The starting design is a 69-residue helical minibinder that lies against a helical surface of septicolysin from Acetobacter. All structures here are computed, and each variant is judged by its predicted interface, not by a measured affinity.

Target sequence: MKLAEALVLRGDLQKRQGQLHARIKRNTLVQEGEHPAEDPNALLTQYEESALELRTLICAINHTNAHTPFESGTMTDALAERDRLRALVSVVQDIASAATVTRAAQTRSEIRFVPTMNVAALQKKADKLSRDLRDLDVKIQSANWTVDLMTL

Starting binder sequence: SDFEEEMLEFFNDRFGDSGDEKLYNDALDLARAVLEKAREDGDEEEAIEKAFMAFKIEVIEYLQDEGLF

The binder's third helix supplies most of the interface. Its Met53, Lys56, Ile57 and Ile60 cover the target surface around Ala4, Leu7, Val8 and Gly11, while its Glu49 and Lys50 meet target Trp145. Binder Glu58 and Glu61 form salt bridges with target Arg86 and Arg82, respectively. The second helix rests along the target from Arg134 to Gln141, and on the first helix Asp13 and Arg14 pair with target Lys15 and Asp12. This design is the current lead at the outset.

The first variant combines Arg14Pro with Gln64Leu and is about as good a predicted binder as the start. Proline gives up the salt bridge to target Asp12 but also removes a positive charge beside target Lys15, changes that may offset each other. Leucine still lies against target Arg10 and Gln14, without glutamine's hydrogen bonds. Neither mutation is kept.

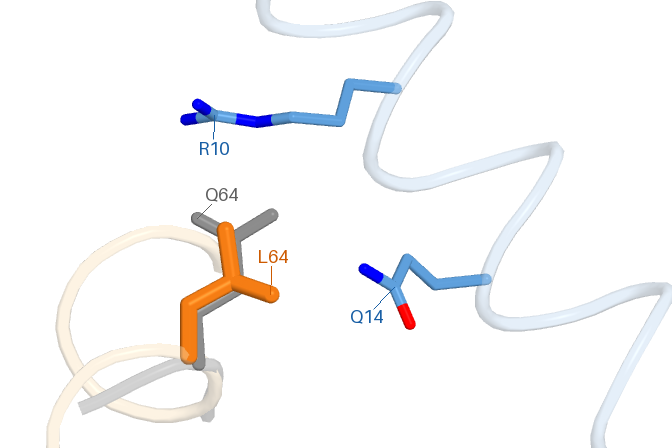
Gln64Leu beside target Arg10 and Gln14, with the old side chain in gray, the new one in orange and target residues in blue. Only one of the repeated predictions is pictured each time, with dashes for its possible hydrogen bonds; the discussion ignores those that don't recur across predictions.

Leu30Met with Asp65Asn leaves predicted binding essentially unchanged. Methionine retains leucine's contacts with target Asp137 and Gln141 but not Val138. Asparagine removes a negative charge near target Asp83, and any benefit may be cancelled by reduced packing along the binder's second helix. The starting design remains the current lead.

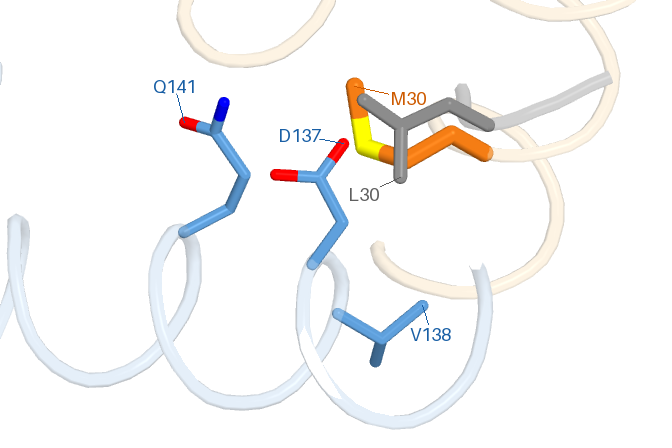
Leu30Met with target Asp137, Val138 and Gln141.

Met53Phe and Ile57Ser together give a far poorer predicted binder and are discarded. In the current lead, Met53 touches target Glu5, Val8 and Trp145, and Ile57 covers target Ala4 and Leu7. The variant cannot be placed reliably, so its contacts are unknown. A rigid ring may crowd this largely nonpolar patch, or a small polar serine may leave it uncovered.

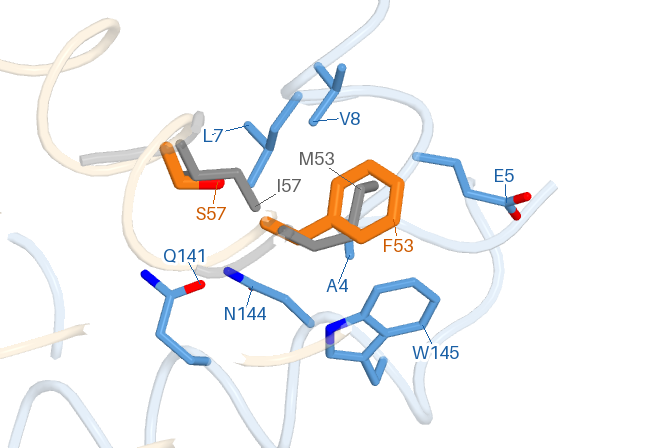
Met53Phe and Ile57Ser among target residues including Ala4, Leu7, Val8 and Trp145.

With Ala54His and Gln64Asp, the design is a much poorer predicted binder, and the current lead stands. No dependable bound arrangement emerges. Binder Ala54 sits against target Gln141, where histidine may not fit, and aspartate may be too short to replace glutamine against target Arg10 and Gln14. Either mutation could be responsible.

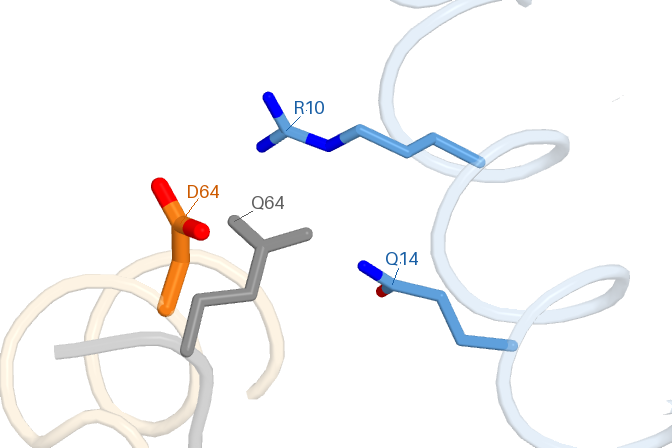
Gln64Asp with target Arg10 and Gln14.

Arg14Phe plus Lys50Gln yields a far better predicted binder, which becomes the current lead. Phenylalanine loses the salt bridge to target Asp12 but lies against target Lys15 without arginine's like charge, plausibly suiting the lysine's hydrocarbon stem. Glutamine maintains contact with target Trp145. Binder Glu46 now also touches and hydrogen-bonds to that tryptophan, and binder Asp13 gains a backbone hydrogen bond with target Lys15. The gain could arise at either site.

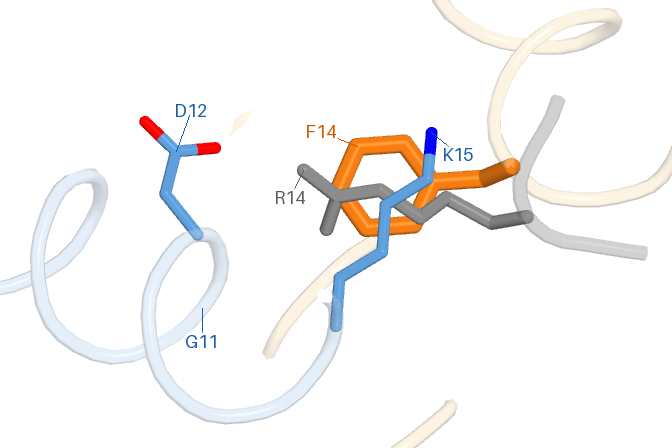
Arg14Phe near target Gly11, Asp12 and Lys15.

The variant carrying Asp29Glu and Lys56Val is a far poorer predicted binder and is dropped. Beforehand, binder Asp29 only grazes target Arg134, while binder Lys56 rests on target Val8. Afterwards, the binder's position is too uncertain to assign contacts. Valine's short, branched side chain and modest helix propensity may be to blame, although its effect is not isolated.

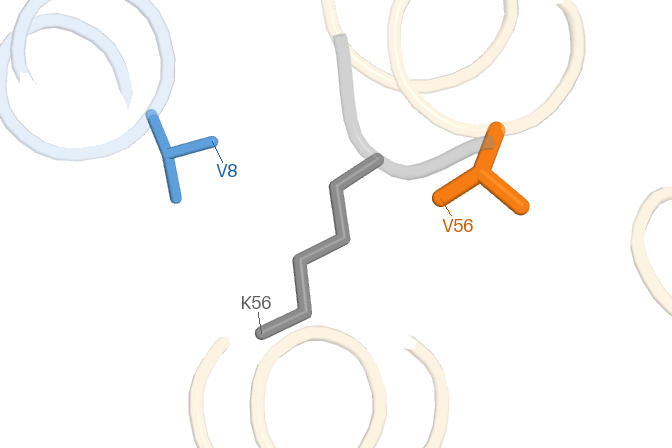
Lys56Val beside target Val8.

Lys37Glu with Glu58Asp makes neither a better nor a poorer predicted binder, so the pair is not retained. Binder residue 37 touches target Val138 with either charge, suggesting that the side chain's carbon stem does the work. Aspartate preserves both the salt bridge to target Arg86 and the like-charge approach to target Asp137.

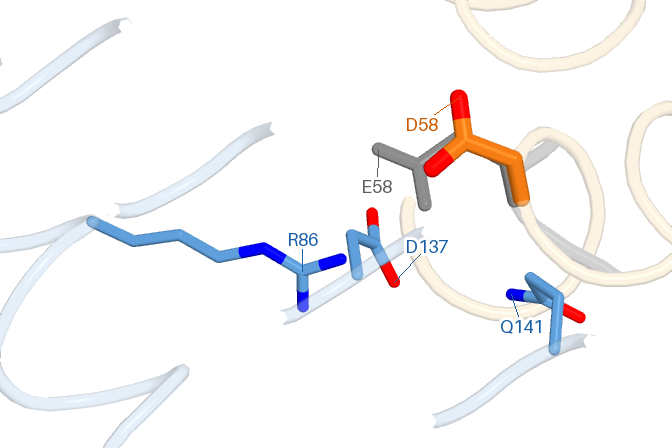
Glu58Asp with target Arg86, Asp137 and Gln141.

Gln50Met and Glu58Tyr produce a comparable predicted binder, and the current lead is unchanged. Methionine takes over glutamine's contact with target Trp145. Tyrosine only brushes target Arg86 and Asp137, removing an attraction and a repulsion that may roughly balance.

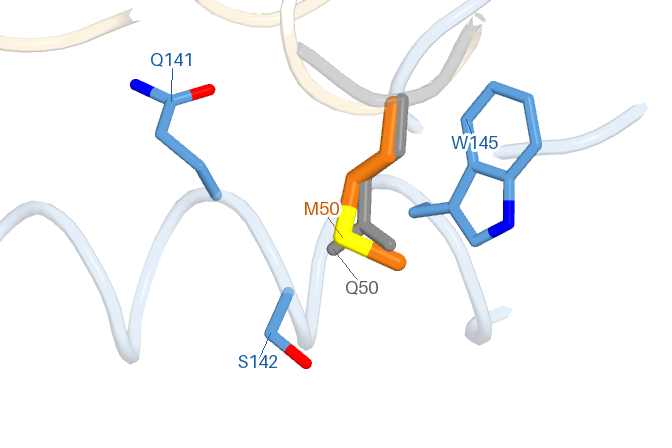
Gln50Met near target Gln141, Ser142 and Trp145.

Combining Lys22Glu, Glu58Arg and Phe69Leu gives a better predicted binder, and all three are carried forward. Binder residue 22 makes no lasting target contact in either form, and leucine covers target Gly11, Gln14 and Lys15 as phenylalanine did. Arginine ends the like-charge approach to target Asp137 but replaces the salt bridge to target Arg86 with a potential repulsion. Elsewhere, target Arg134 gains a salt bridge from binder Asp26 and packing from binder Leu30. Contacts at the mutated positions do not explain the improvement.

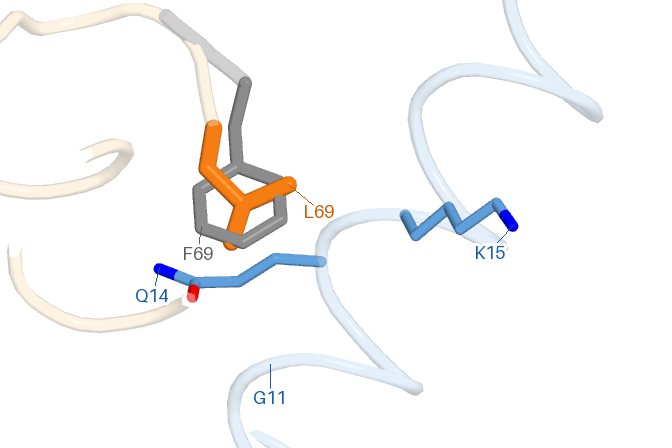
Phe69Leu with target Gly11, Gln14 and Lys15.

Tyr24Phe, Lys56Met and Arg58Ala leave predicted binding about level and are not adopted. Binder residue 24 stays without a stable contact, and methionine replaces lysine against target Val8, suggesting that a long side chain serves there without a charge. Alanine removes the like charge near target Arg86, while the salt bridges from binder Asp13 and Asp26 disappear.

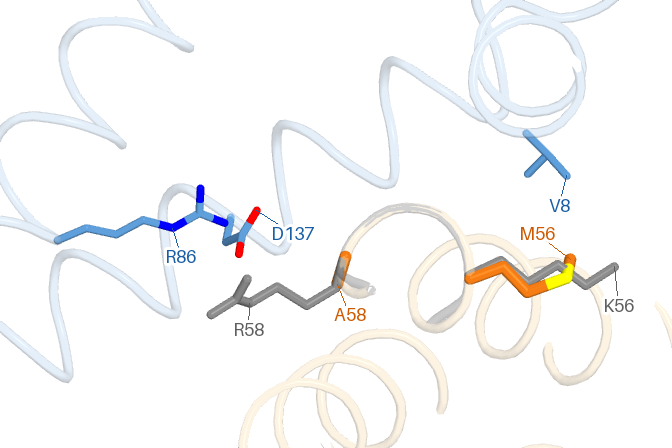
Lys56Met and Arg58Ala with target Val8, Arg86 and Asp137.

Pairing Glu49Ser with Gln50Tyr results in a poorer predicted binder, which is set aside. Tyrosine still meets target Trp145, but serine does not, and binder Glu46 and Met53 also lose that ring. Binder Val34 gains contact with it, apparently too little to compensate.

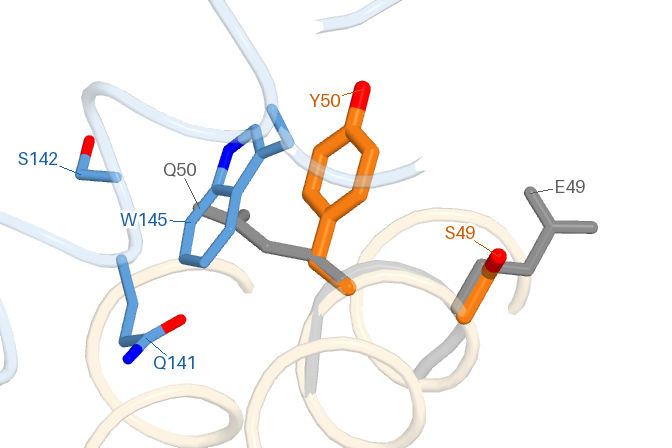
Gln50Tyr and Glu49Ser near target Gln141, Ser142 and Trp145.

Leu30Trp with Val34Met is a poorer predicted binder than the current lead and is not kept. Tryptophan exchanges contact with target Arg134 for Val138, and methionine loses valine's contact with target Gln141. Binder Asp26 loses its salt bridge, although binder Arg58 and Asp65 gain new ones. The larger side chains may disturb the seating of the second helix.

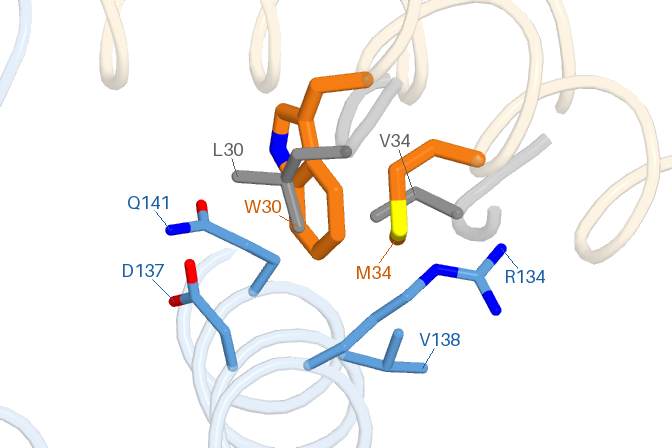
Leu30Trp and Val34Met with target Arg134, Asp137, Val138 and Gln141.

Phe15Met and Glu49Ala make a better predicted binder, which takes over as the current lead. Binder residue 15 has no persistent target contact before or after, but its neighbor Phe14 gains a backbone hydrogen bond with target Lys15 as binder Asp13 loses its salt bridge. Alanine stays against target Trp145, where a methyl group may suit the ring better than a charged side chain. The two contributions cannot be separated.

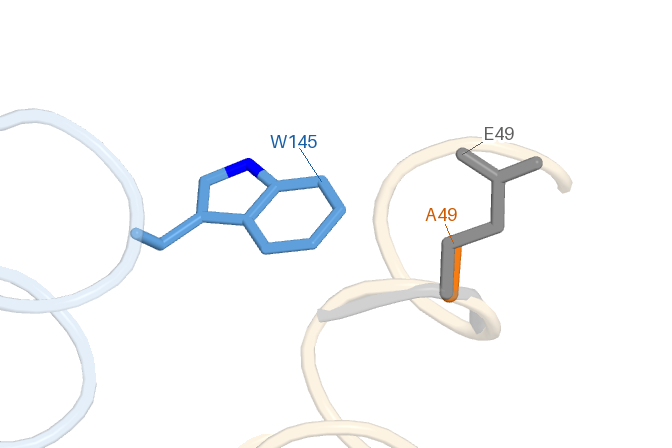
Glu49Ala beside target Trp145.

Introducing Ala54Ile and Glu61Asn gives a much poorer predicted binder, and both are rejected. Isoleucine still touches target Gln141, but asparagine forfeits the salt bridge to target Arg82, and binder Leu30 and Ala33 lose contact with target Arg134. The missing charge pair, added bulk at position 54, or both could account for the decline.

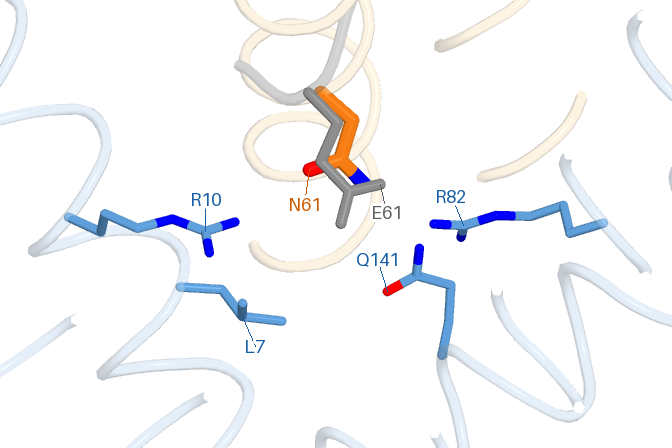
Glu61Asn among target Leu7, Arg10, Arg82 and Gln141.

The Phe14Gln, Leu30Asn and Met53Asn variant is a poorer predicted binder, so the current lead holds. Binder residue 14 now scarcely reaches target Lys15, residue 30 only skims target Arg134 and Asp137, and residue 53 loses target Val8 while keeping Ala4 and Trp145. Replacing three nonpolar side chains with amides probably sacrifices useful packing.

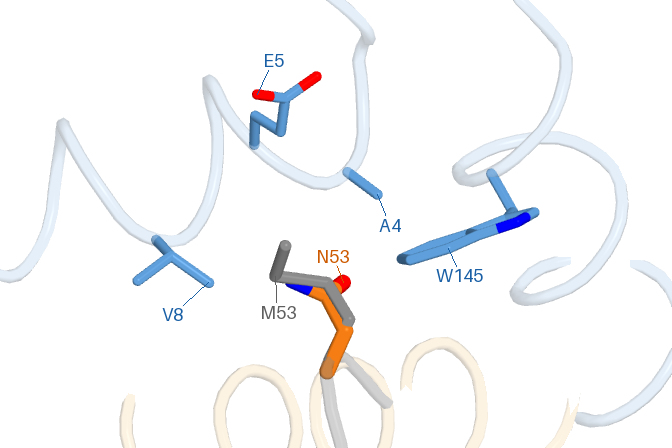
Met53Asn with target Ala4, Glu5, Val8 and Trp145.

Phe14Met together with Asp29Gly gives a similar predicted binder and is not carried forward. Methionine lies against target Lys15 without the backbone hydrogen bond, suggesting that an aromatic ring is not essential. Glycine makes a backbone hydrogen bond to target Arg134, which aspartate hardly contacted.

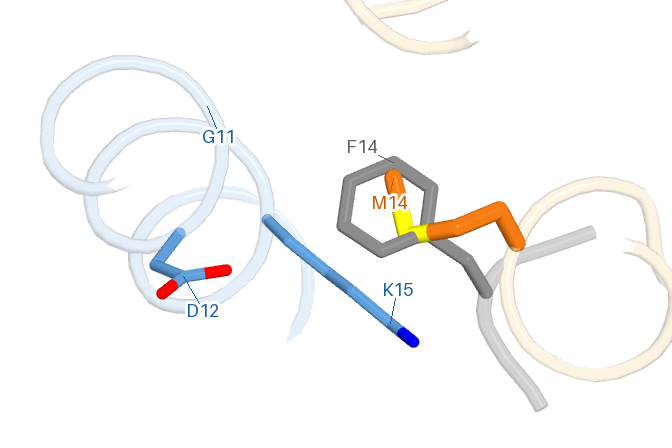
Phe14Met near target Gly11, Asp12 and Lys15.

With Met53Ala and Ile57Val, predicted binding is about the same, and the current lead stays. Alanine keeps target Trp145 but loses Ala4 and Val8, while valine keeps target Leu7 but loses Ala4. This patch seems to tolerate smaller side chains that remain nonpolar.

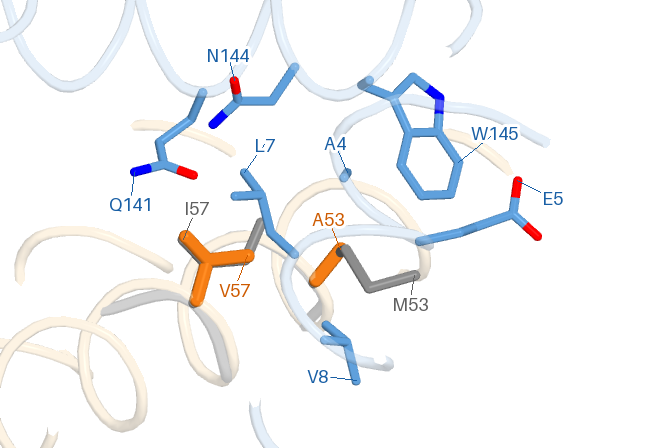
Ile57Val and Met53Ala among target residues including Ala4, Leu7, Val8 and Trp145.

The best design overall carries Arg14Phe, Phe15Met, Lys22Glu, Glu49Ala, Lys50Gln, Glu58Arg and Phe69Leu. It is a far better predicted binder than the start, and its interface is modelled with confidence.

Final binder sequence: SDFEEEMLEFFNDFMGDSGDEELYNDALDLARAVLEKAREDGDEEEAIAQAFMAFKIRVIEYLQDEGLL

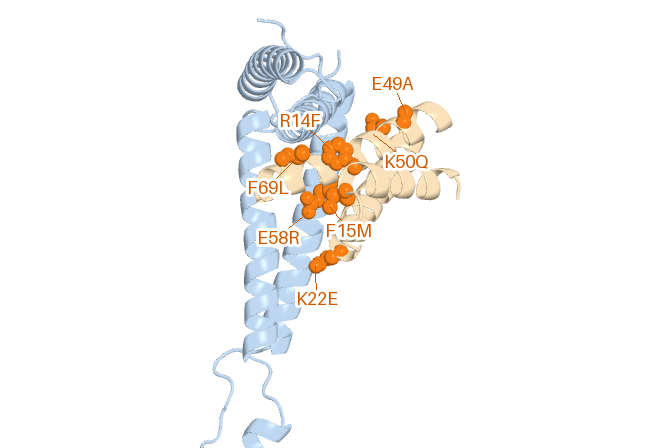
The final complex, with the target in pale blue, the binder in pale orange and side chains that differ from the start as orange spheres.

Because every variant combines mutations, preferences at single positions are inferences. The predictions favor nonpolar binder residues at 53 and 57 over target Ala4, Leu7 and Val8, with a long lysine or methionine at 56. They favor phenylalanine or methionine at 14 against target Lys15, and leucine or methionine at 30 near target Asp137 and Gln141. Target Trp145 is best surrounded by binder Glu46, Ala49 and glutamine or methionine at 50. A small alanine at 54 and a glutamate at 61, paired with target Arg82, appear worth preserving, whereas position 58 accepts varied chemistry.

The predictions disfavor combinations that add bulky side chains at binder positions 30, 34, 50, 53 or 54, or that put small or amide-bearing polar residues at 14, 30, 49, 53 or 57. Valine at 56, asparagine at 61 and aspartate at 64 each accompany a large predicted loss and are best avoided.